# Reading a Nanobody Interface on Ribosomal Protein eL13

## The target and its site

The target is the large ribosomal subunit protein eL13 from Candidatus Bathyarchaeota archaeon, a component of the archaeal ribosome; the chain used here may be only one domain of it. The binder is a nanobody, a single antibody domain that reads its target mainly through three loops, CDR1, CDR2 and CDR3. Every structure and every binding effect described below is calculated by computer; none has been measured in a laboratory. Both chains are numbered sequentially from their first residue.

Target sequence: MSIKAVVYRGRRKRFGKGFSVGELKAAGLSVREALALKIPVDVRRRTSHEENIRVLREYIAIVSRKEGLKEPAPSIGSGGSD

Starting nanobody: QVQLVESGGGLVQAGDSLRLSCAASGLTSLITNLGWFRQAPGREREFVASISVSTGSTWGTDSVKGRFAISRDNAKNTMYLQMNSLKPEDTAVYYCAAGQHLSSGGAKLYWGQGTQVTVSS

The predicted pose of the binder on its target:
Amino acid sequence: MSIKAVVYRGRRKRFGKGFSVGELKAAGLSVREALALKIPVDVRRRTSHEENIRVLREYIAIVSRKEGLKEPAPSIGSGGSD
Amino acid sequence: QVQLVESGGGLVQAGDSLRLSCAASGLTSLITNLGWFRQAPGREREFVASISVSTGSTWGTDSVKGRFAISRDNAKNTMYLQMNSLKPEDTAVYYCAAGQHLSSGGAKLYWGQGTQVTVSS
């Protein structure tokens, strides 16, 4: 399923144009890094929602070994052999 | 359609080992990573481990380092999580996931239904 930001109009939840800069920052991403990962960005939205930050962190963790990201670069003990 | 089906969960004792399987079907050539997440009661879902489809490189969260190993059987489209030295803190629903990087279609993330792992002391 596509990674989409949610936004609120009153009590109604819907998908927005993209993740805010504040949400990206909270997930440890610059706008440049987000665009490289094909994450939709809305530079005009000022809101920050925890569920959006959570989705970003999940996506980043599985698709990125975190080169240049703030999250620890976890290393699994796969035996170190090829 | 992308489908992810976990199996291998169950009830075990602290110190035991358990191997989870994820049968993946309908994967497109755009899937870049397969991985595992887990969610304990009352907690946020957390990343466990990932494997790159193209390179076979793996990484995982620090709390499972040295105890869990992710692997993939390329011929079977099956991913595994070998869990050793299990602790009560590892009790969670474990989710298989697939990450997709699309040039034109944006980011995508797929989830399985989850399998319960319970570790009693």
């Amino acid at each position: 399923m596509s990674i989409k930001a949610v936004v609120y109009r009153g009590r109604r939840k819907r998908f927005g144009k993209g993740f805010s800069v504040g949400e990206l920052k909270a997930a440890g991403l610059s706008v440049r890094e987000a665009l490289a990962l094909k994450i939709p960005v809305d530079v005009r939205r000022r809101t920050s929602h925890e569920e959006n930050i959570r989705v970003l962190r999940e996506y980043i963790a599985i698709v990125s070994r975190k080169e240049g990201l703030k999250e620890p670069a976890p290393s699994i003990g796969s035996g170190g052999s090829d | 359609q992308v489908q992810l089906v976990e199996s291998g969960g169950g009830l075990v004792q602290a110190g035991d080992s358990l191997r989870l399987s994820c049968a993946a079907s309908g994967l497109t050539s755009l899937i870049t990573n397969l991985g595992w997440f887990r969610q304990a009661p009352g907690r946020e879902r957390e990343f466990v481990a990932s494997i790159s489809v193209s390179t076979g490189s793996t990484w995982g969260t620090d709390s499972v380092k040295g105890r869990f190993a992710i692997s993939r059987d390329n011929a079977k489209n099956t991913m595994y999580l070998q869990m050793n030295s299990l602790k009560p803190e590892d009790t969670a629903v474990y989710y298989c996931a697939a990450g997709q990087h699309l040039s034109s279609g944006g980011a995508k993330l797929y989830w399985g239904q989850g399998t319960q792992v319970t570790v009693s002391s």

The site combines a helical surface with the target's N-terminal end. On the helix, E58, Y59, A61, I62 and V63 offer a mostly nonpolar face with one acidic residue. The loop that follows contributes S64, R65 and L69, while M1, S2 and I3 lie near K38 and I39.

In the starting model, the binder's N33 (CDR1) and S50 (CDR2) both use their side chains to hydrogen-bond to the backbone of target I62. W59 (CDR2) covers S64 and R65. In CDR3, A107 pairs backbone to backbone with target I3 and K38, and L109 does the same with M1. From the framework, R45 forms a salt bridge with target E58, and F37 and F47 rest against the helix. This design is the first template, and each variant is compared with the template of its moment.

## G to S at position 35

This variant carries one mutation in CDR1, G to S at position 35. It is predicted to impair binding severely, and the template is unchanged.

In the template, G35 makes only slight contact with target I62. With serine, the model no longer finds a placement it can trust, so no new contacts can be read. Glycine has no side chain, so a likely reason is that even serine's small one is too much for the space here.

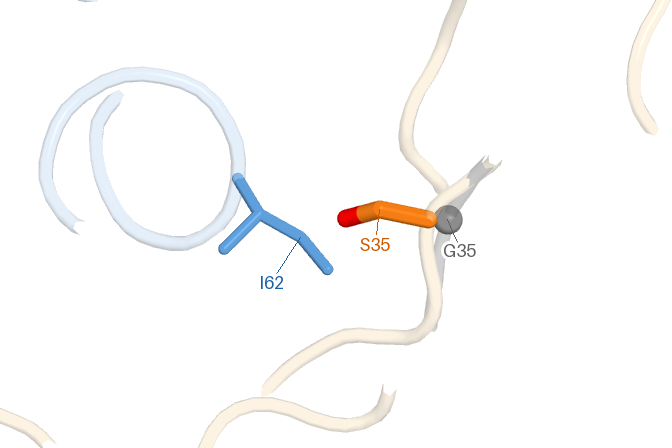
Close-up of G35S, with the old side chain in gray, the new one in orange and target residue I62 in blue. Throughout, dashed lines are the polar contacts of just the one model drawn; the discussion ignores those that don't recur across predictions.

## L to V at position 34 and L to N at position 102

Two mutations come together here: L to V at position 34 in CDR1, and L to N at position 102 in CDR3. The pair comes out ahead in the prediction, and both mutations are carried into the new template.

Position 34 grazes target I62 before and after. Position 102 gives up a marginal contact with target K38. Elsewhere, F47 no longer packs against I62, nor L109 against E58. The listed contacts therefore do not explain the gain, and since the mutations arrive together, neither can be credited alone.

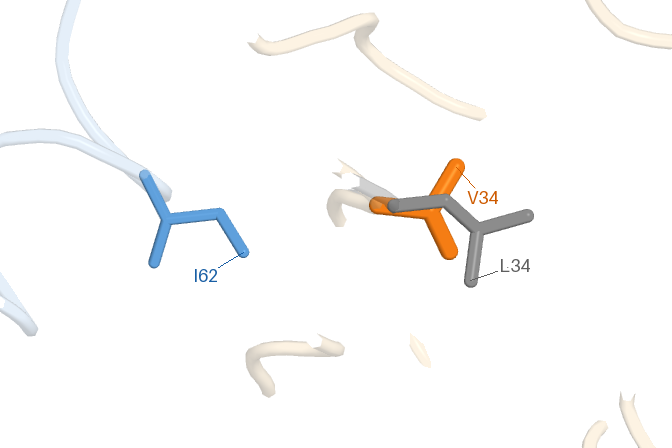
Close-up of L34V beside target residue I62.

## A to R at position 97

The mutation is A to R at position 97, at the start of CDR3. The variant is predicted to destabilize the complex by a large margin, and the template stays as it was.

A97 sits lightly against target I62. Arginine in its place leaves the model without a dependable pose. The probable difficulty is a long, charged side chain placed where a tiny nonpolar one faces a nonpolar stretch of helix.

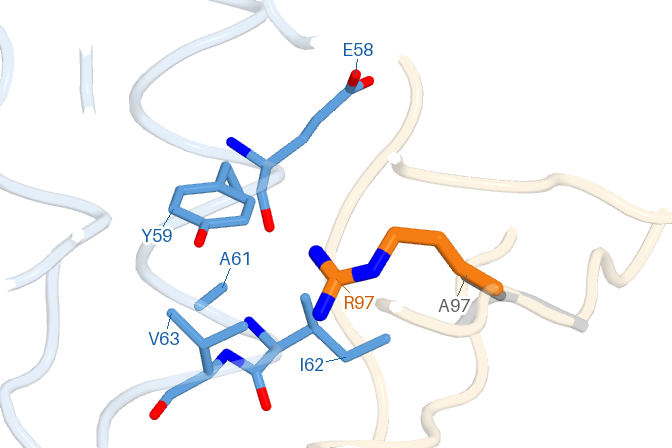
Close-up of A97R, with target residues E58, Y59, A61, I62 and V63.

## G to F at position 99 and Y to V at position 110

This variant changes CDR3 twice, G to F at position 99 and Y to V at position 110. It falls far behind in the prediction, and neither mutation is kept.

F99 does gain contact, packing on target Y59 and V63 where G99 only brushed I62 and V63. V110 loses the faint contact that Y110 had with M1. Around them, Q100 loses its backbone hydrogen bond to Y59, H101 leaves V63, and A107 leaves I3, although L109 now reaches I62. The new aromatic contact may cost more than it brings by displacing its neighbours, but the two mutations cannot be separated.

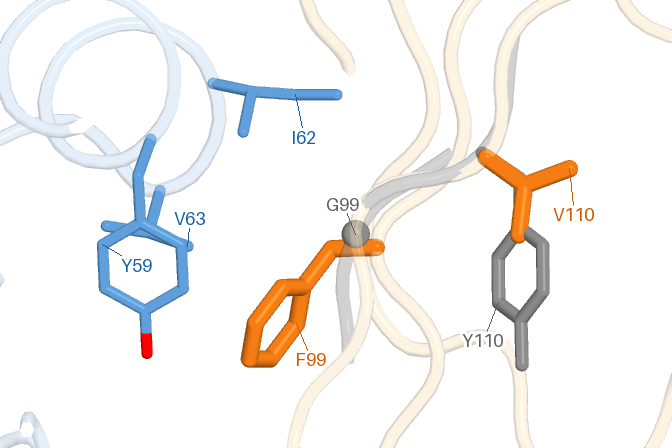
Close-up of G99F and Y110V, with target residues Y59, I62 and V63.

## Y to W at position 110

Here a single CDR3 mutation replaces Y with W at position 110. The modelled interaction gets stronger, and W110 joins the template alongside V34 and N102.

The contacts say little about why. Both Y110 and W110 only skim target M1, and L109 even loses its packing on Y59. Tryptophan is a larger aromatic than tyrosine and may bury more surface at the edge of the interface, but that remains a tentative reading.

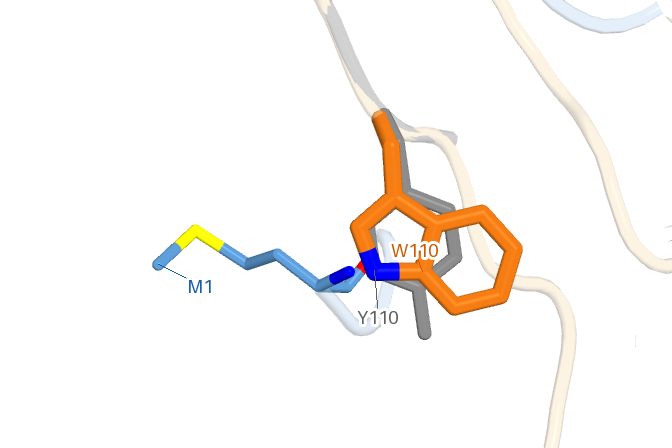
Close-up of Y110W, with target residue M1.

## G to Y at position 35 and L to F at position 109

Two mutations are combined: G to Y at position 35 in CDR1, and L to F at position 109 in CDR3. The pair is expected to hurt binding badly, and the template stands.

G35 is the residue that lightly touches target I62, while L109 pairs with the backbone of M1 and packs on I3. In the variant, no reliable pose remains to show what replaces these contacts. Tyrosine's bulk at position 35 is a plausible cause, in keeping with the serine result, but this variant alone does not isolate it from the change at 109.

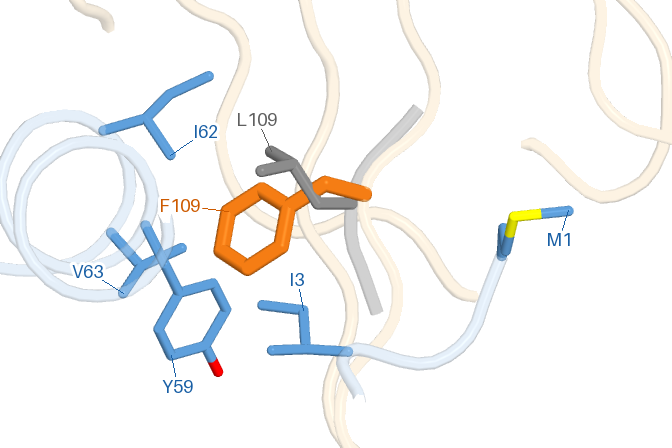
Close-up of L109F, with target residues M1, I3, Y59, I62 and V63.

## L to P at position 109

The mutation is L to P at position 109 in CDR3. This variant comes out far behind in the prediction, and L109 is retained.

The template's L109 has two roles: its backbone hydrogen-bonds with that of target M1, and its side chain packs on I3. With proline, the model loses any trustworthy placement. Proline is rigid and has less capacity for backbone hydrogen bonding, which probably makes it a poor fit for a residue engaged through its backbone.

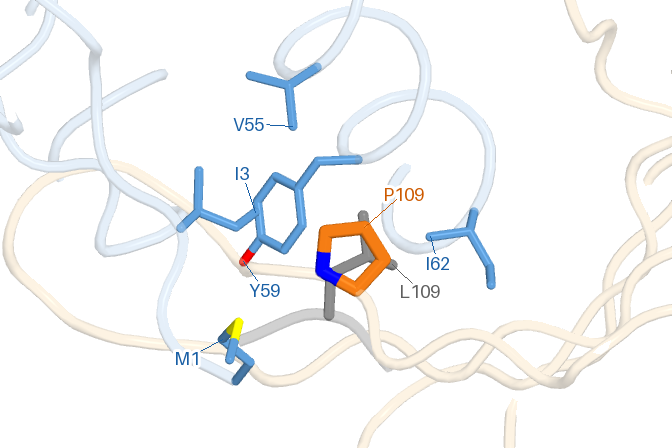
Close-up of L109P, with target residues M1, I3, V55, Y59 and I62.

## S to T at position 57

In CDR2, S becomes T at position 57. The prediction shows essentially no change in binding, so the template is left as it is.

S57 hydrogen-bonds to target R65. T57 packs against R65 instead, and the nanobody shifts somewhat in its pose. Threonine keeps serine's hydroxyl and adds a methyl group; contact with R65 survives in another form, which may be why so little is gained or lost.

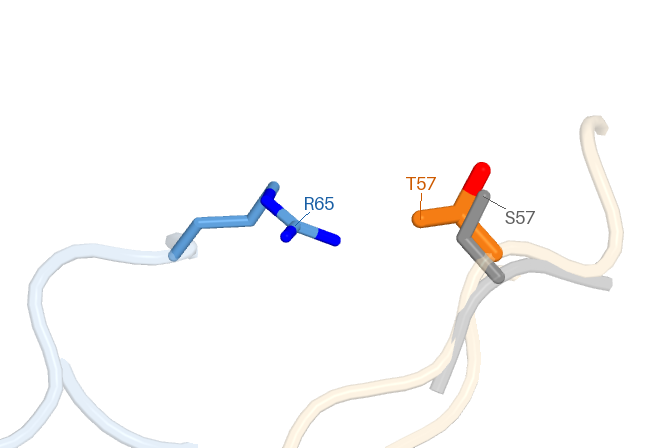
Close-up of S57T, with target residue R65.

## A to P at position 107

This CDR3 variant has A to P at position 107. It is predicted to impair binding, and A107 stays in the template.

A107 pairs through its backbone with both target I3 and K38, while packing on I3, K38, I39 and Y59. P107 keeps all of that packing and the link to I3 but loses the one to K38. L109 gains contact with E58 and I62, evidently without making up the difference. The lost backbone bond, in line with proline's limited capacity for such bonds, is the likeliest reason.

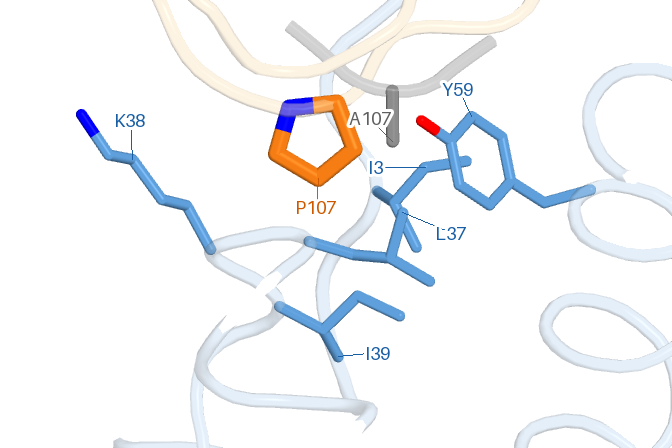
Close-up of A107P, with target residues I3, L37, K38, I39 and Y59.

## N to R at position 33

In CDR1, N is replaced by R at position 33. The variant is predicted to destabilize the complex strongly, and it is not carried forward.

N33 hydrogen-bonds to the backbone of target I62 and packs on I62 and V63. R33 keeps the packing but loses the hydrogen bond, and its positive charge lies close to that of R65. S50 also lets go of I62, and W59 loses its hydrogen bond to the backbone of A61. New contacts from W59 to P72, and from L109 to E58 and Y59, do not compensate. The lost hydrogen bonds and the repulsion between like charges both probably contribute.

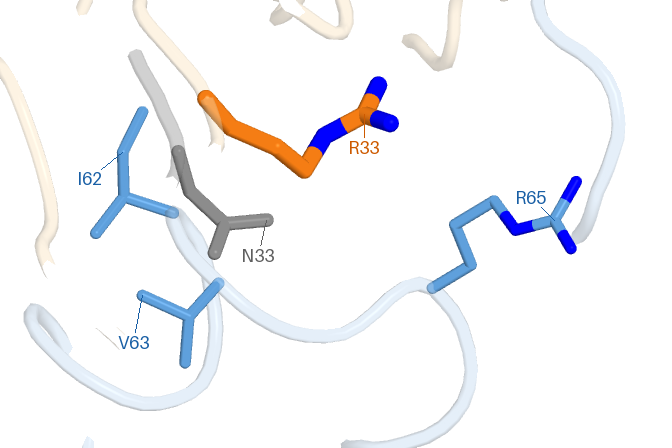
Close-up of N33R, with target residues I62, V63 and R65.

## N to D at position 33

The same position now changes from N to D. This variant also comes out behind in the prediction, though less drastically than the arginine one, and N33 remains.

D33 still packs on target I62 and V63, and it forms a salt bridge with R65. Yet the hydrogen bond to I62 is gone, the pose shifts, and S50 and W59 lose the same hydrogen bonds as before. W59 gains P72 and L109 gains Y59. A favourable charge pair seems unable to replace the hydrogen bonds lost around I62.

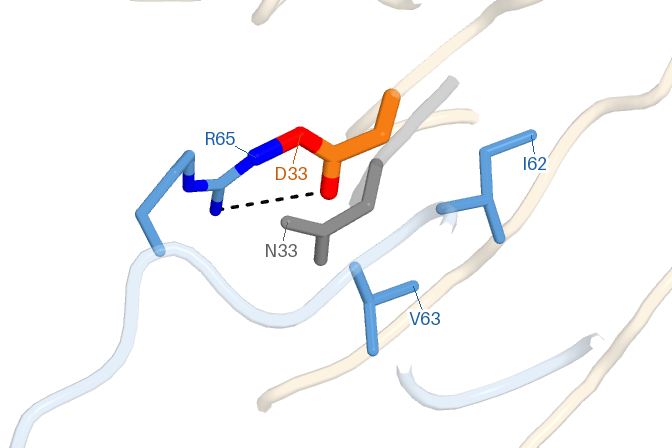
Close-up of N33D, with target residues I62, V63 and R65.

## W to Y at position 59 and A to Y at position 107

Two tyrosines enter at once, W to Y at position 59 in CDR2 and A to Y at position 107 in CDR3. The modelled interaction gets much weaker, and the template keeps W59 and A107.

W59 hydrogen-bonds to the backbone of target A61 and packs on V63, S64, R65 and L69; Y59 of the binder retains only S64. Y107 packs on I3, E58, Y59 and I62 of the target but gives up both backbone bonds, to I3 and K38. The pose moves, and the salt bridge from R45 to E58, the packing of S50 on I62 and the hydrogen bond from Q100 to Y59 all disappear, while L109 gains I62. Tyrosine's bulk at 107 may disturb the backbone pairing, but the shares of the two mutations are unresolved.

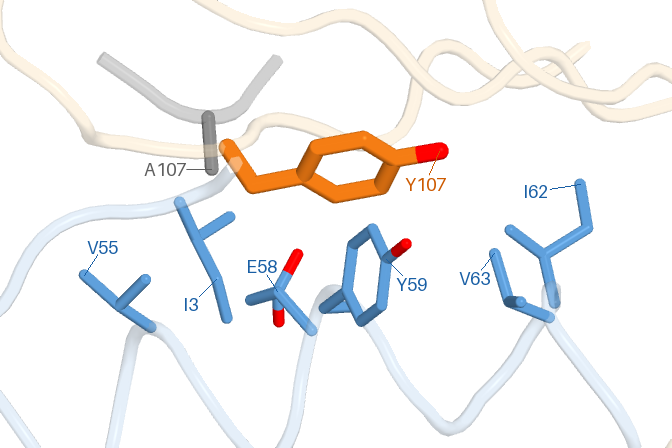
Close-up of A107Y, with target residues I3, V55, E58, Y59, I62 and V63.

## W to Y at position 59

Here W to Y at position 59 stands alone. It is predicted to impair binding, and W59 stays.

The binder's new tyrosine packs only on target R65, losing the hydrogen bond to A61 and the contacts with V63, S64 and L69. The pose shifts, S50 loses I62, and A107 loses its backbone bond with K38. T58 gains a hydrogen bond to the backbone of I76, and L109 gains E58 and Y59. Tyrosine's smaller aromatic surface probably covers this patch less well.

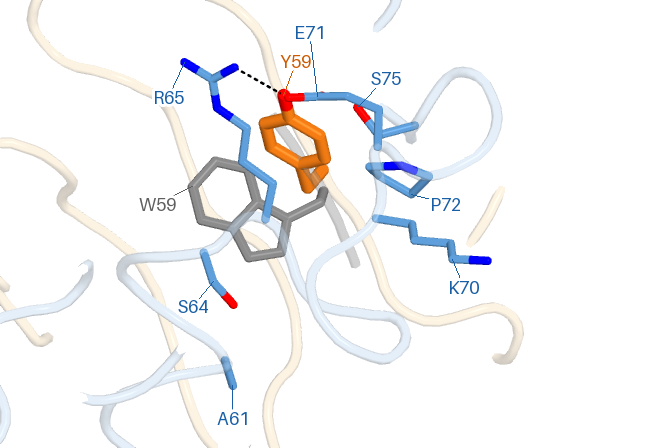
Close-up of W59Y, with target residues A61, S64, R65, K70, E71, P72 and S75.

## A to G at position 107 and L to F at position 109

Two neighbouring CDR3 positions change, A to G at 107 and L to F at 109. The pair comes out behind in the prediction, and neither is adopted.

G107 preserves the backbone bonds with target I3 and K38 but loses the packing that alanine provided. F109 keeps its backbone bond with M1 and trades I3 for E58, Y59 and I62. A97 now packs on I62, while W59 loses V63. The missing methyl group at 107 may matter, as may glycine's flexibility, but the effect cannot be assigned to one mutation.

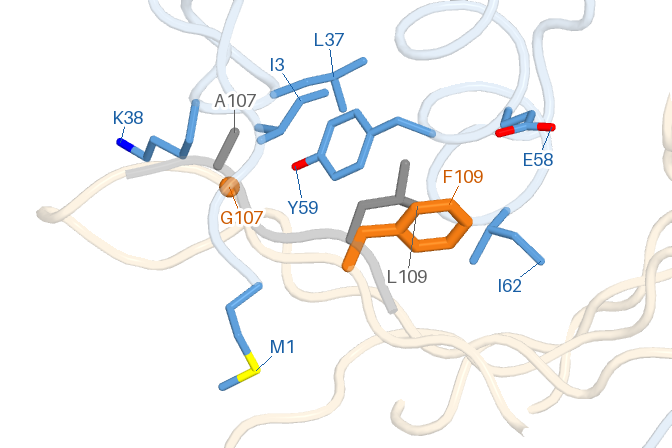
Close-up of A107G and L109F, with target residues M1, I3, L37, K38, E58, Y59 and I62.

## N to Q at position 33 and A to V at position 97

This variant joins N to Q at position 33 in CDR1 with A to V at position 97 in CDR3. It is expected to hurt binding greatly, and the template is unchanged.

Q33 packs on target I62 and R65 but no longer hydrogen-bonds to the backbone of I62. V97 packs on I62 more fully than alanine did, and L109 gains Y59. Once more S50 loses I62 and W59 loses its bond to A61. Glutamine has the same amide group as asparagine on a longer chain, so length may be what counts at 33, though V97 could share the blame.

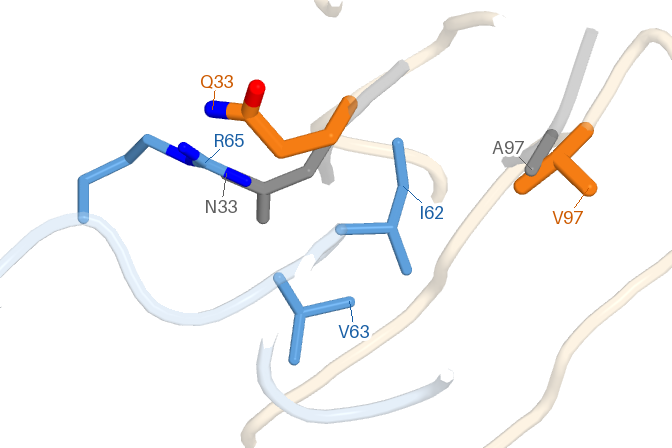
Close-up of N33Q and A97V, with target residues I62, V63 and R65.

## G to H at position 35

Position 35 in CDR1 changes from G to H. The variant is predicted to destabilize the complex by a wide margin, and G35 is kept.

The slight contact between G35 and target I62 gives way to a model with no dependable pose. Histidine, like serine, adds a side chain where the template has none, and crowding is again the simplest inference.

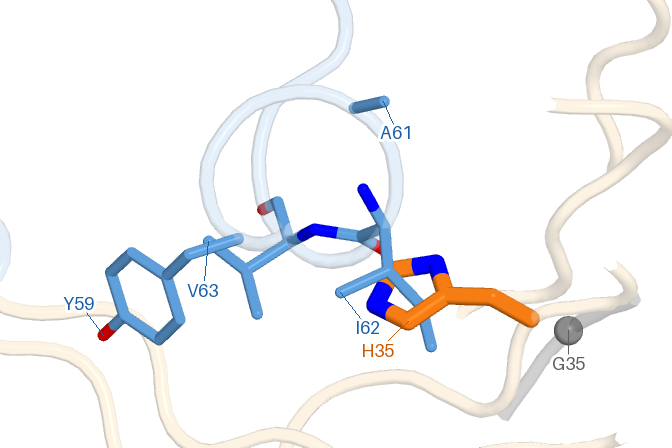
Close-up of G35H, with target residues Y59, A61, I62 and V63.

## S to T at position 103

In CDR3, S becomes T at position 103. The variant comes out behind in the prediction, and S103 stays in the template.

Both residues make the same marginal contact with target K38, and no other contact is seen to change. The contacts leave this loss unexplained.

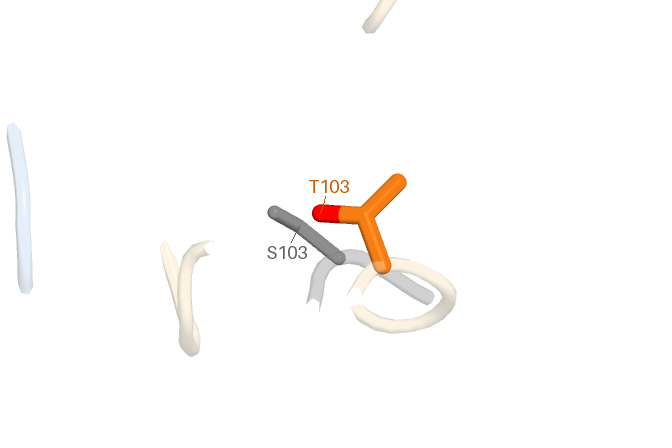
Close-up of S103T, where no target residue lies close enough to be drawn.

## The resulting design

The best design overall is the template formed by L34V, L102N and Y110W together. Its predicted binding is far stronger than that of the starting nanobody, and its interface is modelled with confidence.

Final nanobody: QVQLVESGGGLVQAGDSLRLSCAASGLTSLITNVGWFRQAPGREREFVASISVSTGSTWGTDSVKGRFAISRDNAKNTMYLQMNSLKPEDTAVYYCAAGQHNSSGGAKLWWGQGTQVTVSS

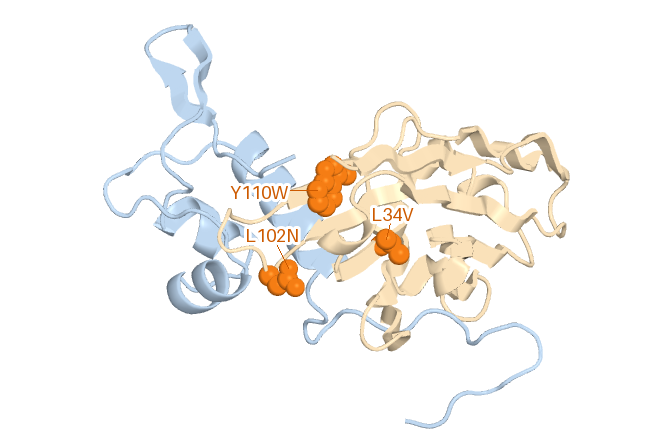
The whole final complex, with the target in pale blue, the binder in pale orange and the side chains that differ from the start as orange spheres.

## What this target wants from a binder

The predictions favor a binder that holds the backbone around target I62 and A61 while covering the nonpolar helix face. Position 33 wants asparagine: arginine and aspartate each lose its hydrogen bond and fare worse, whatever their charge does near R65, and glutamine does no better in its pairing with A97V. S50 is never mutated, but its bond to I62 vanishes in every variant at 33, so the two seem to work together. Position 59 wants the broad surface of tryptophan, since tyrosine gives up much of its contact.

In CDR3, the backbone pairing with target M1, I3 and K38 is worth protecting. Small alanine suits position 107, where proline is predicted to weaken binding; glycine and tyrosine also lose ground, but only alongside other mutations. Leucine suits 109, and proline there is strongly disfavored; phenylalanine appears only in losing pairs, so its own effect is open. Tryptophan is favored over tyrosine at 110.

The tightest limits are on size. Glycine at 35 looks essential, as serine and histidine each undo the modelled complex. Position 97 should not take arginine, while valine there is untested alone. Position 57 accepts serine or threonine about equally, and 103 prefers serine for reasons the contacts do not show. V34 and N102 are favored as a pair, with their separate worth unknown. Finally, the framework contacts of R45, F37 and W111 with target E58 recur from the starting design to the final one, and are reasonable to leave in place.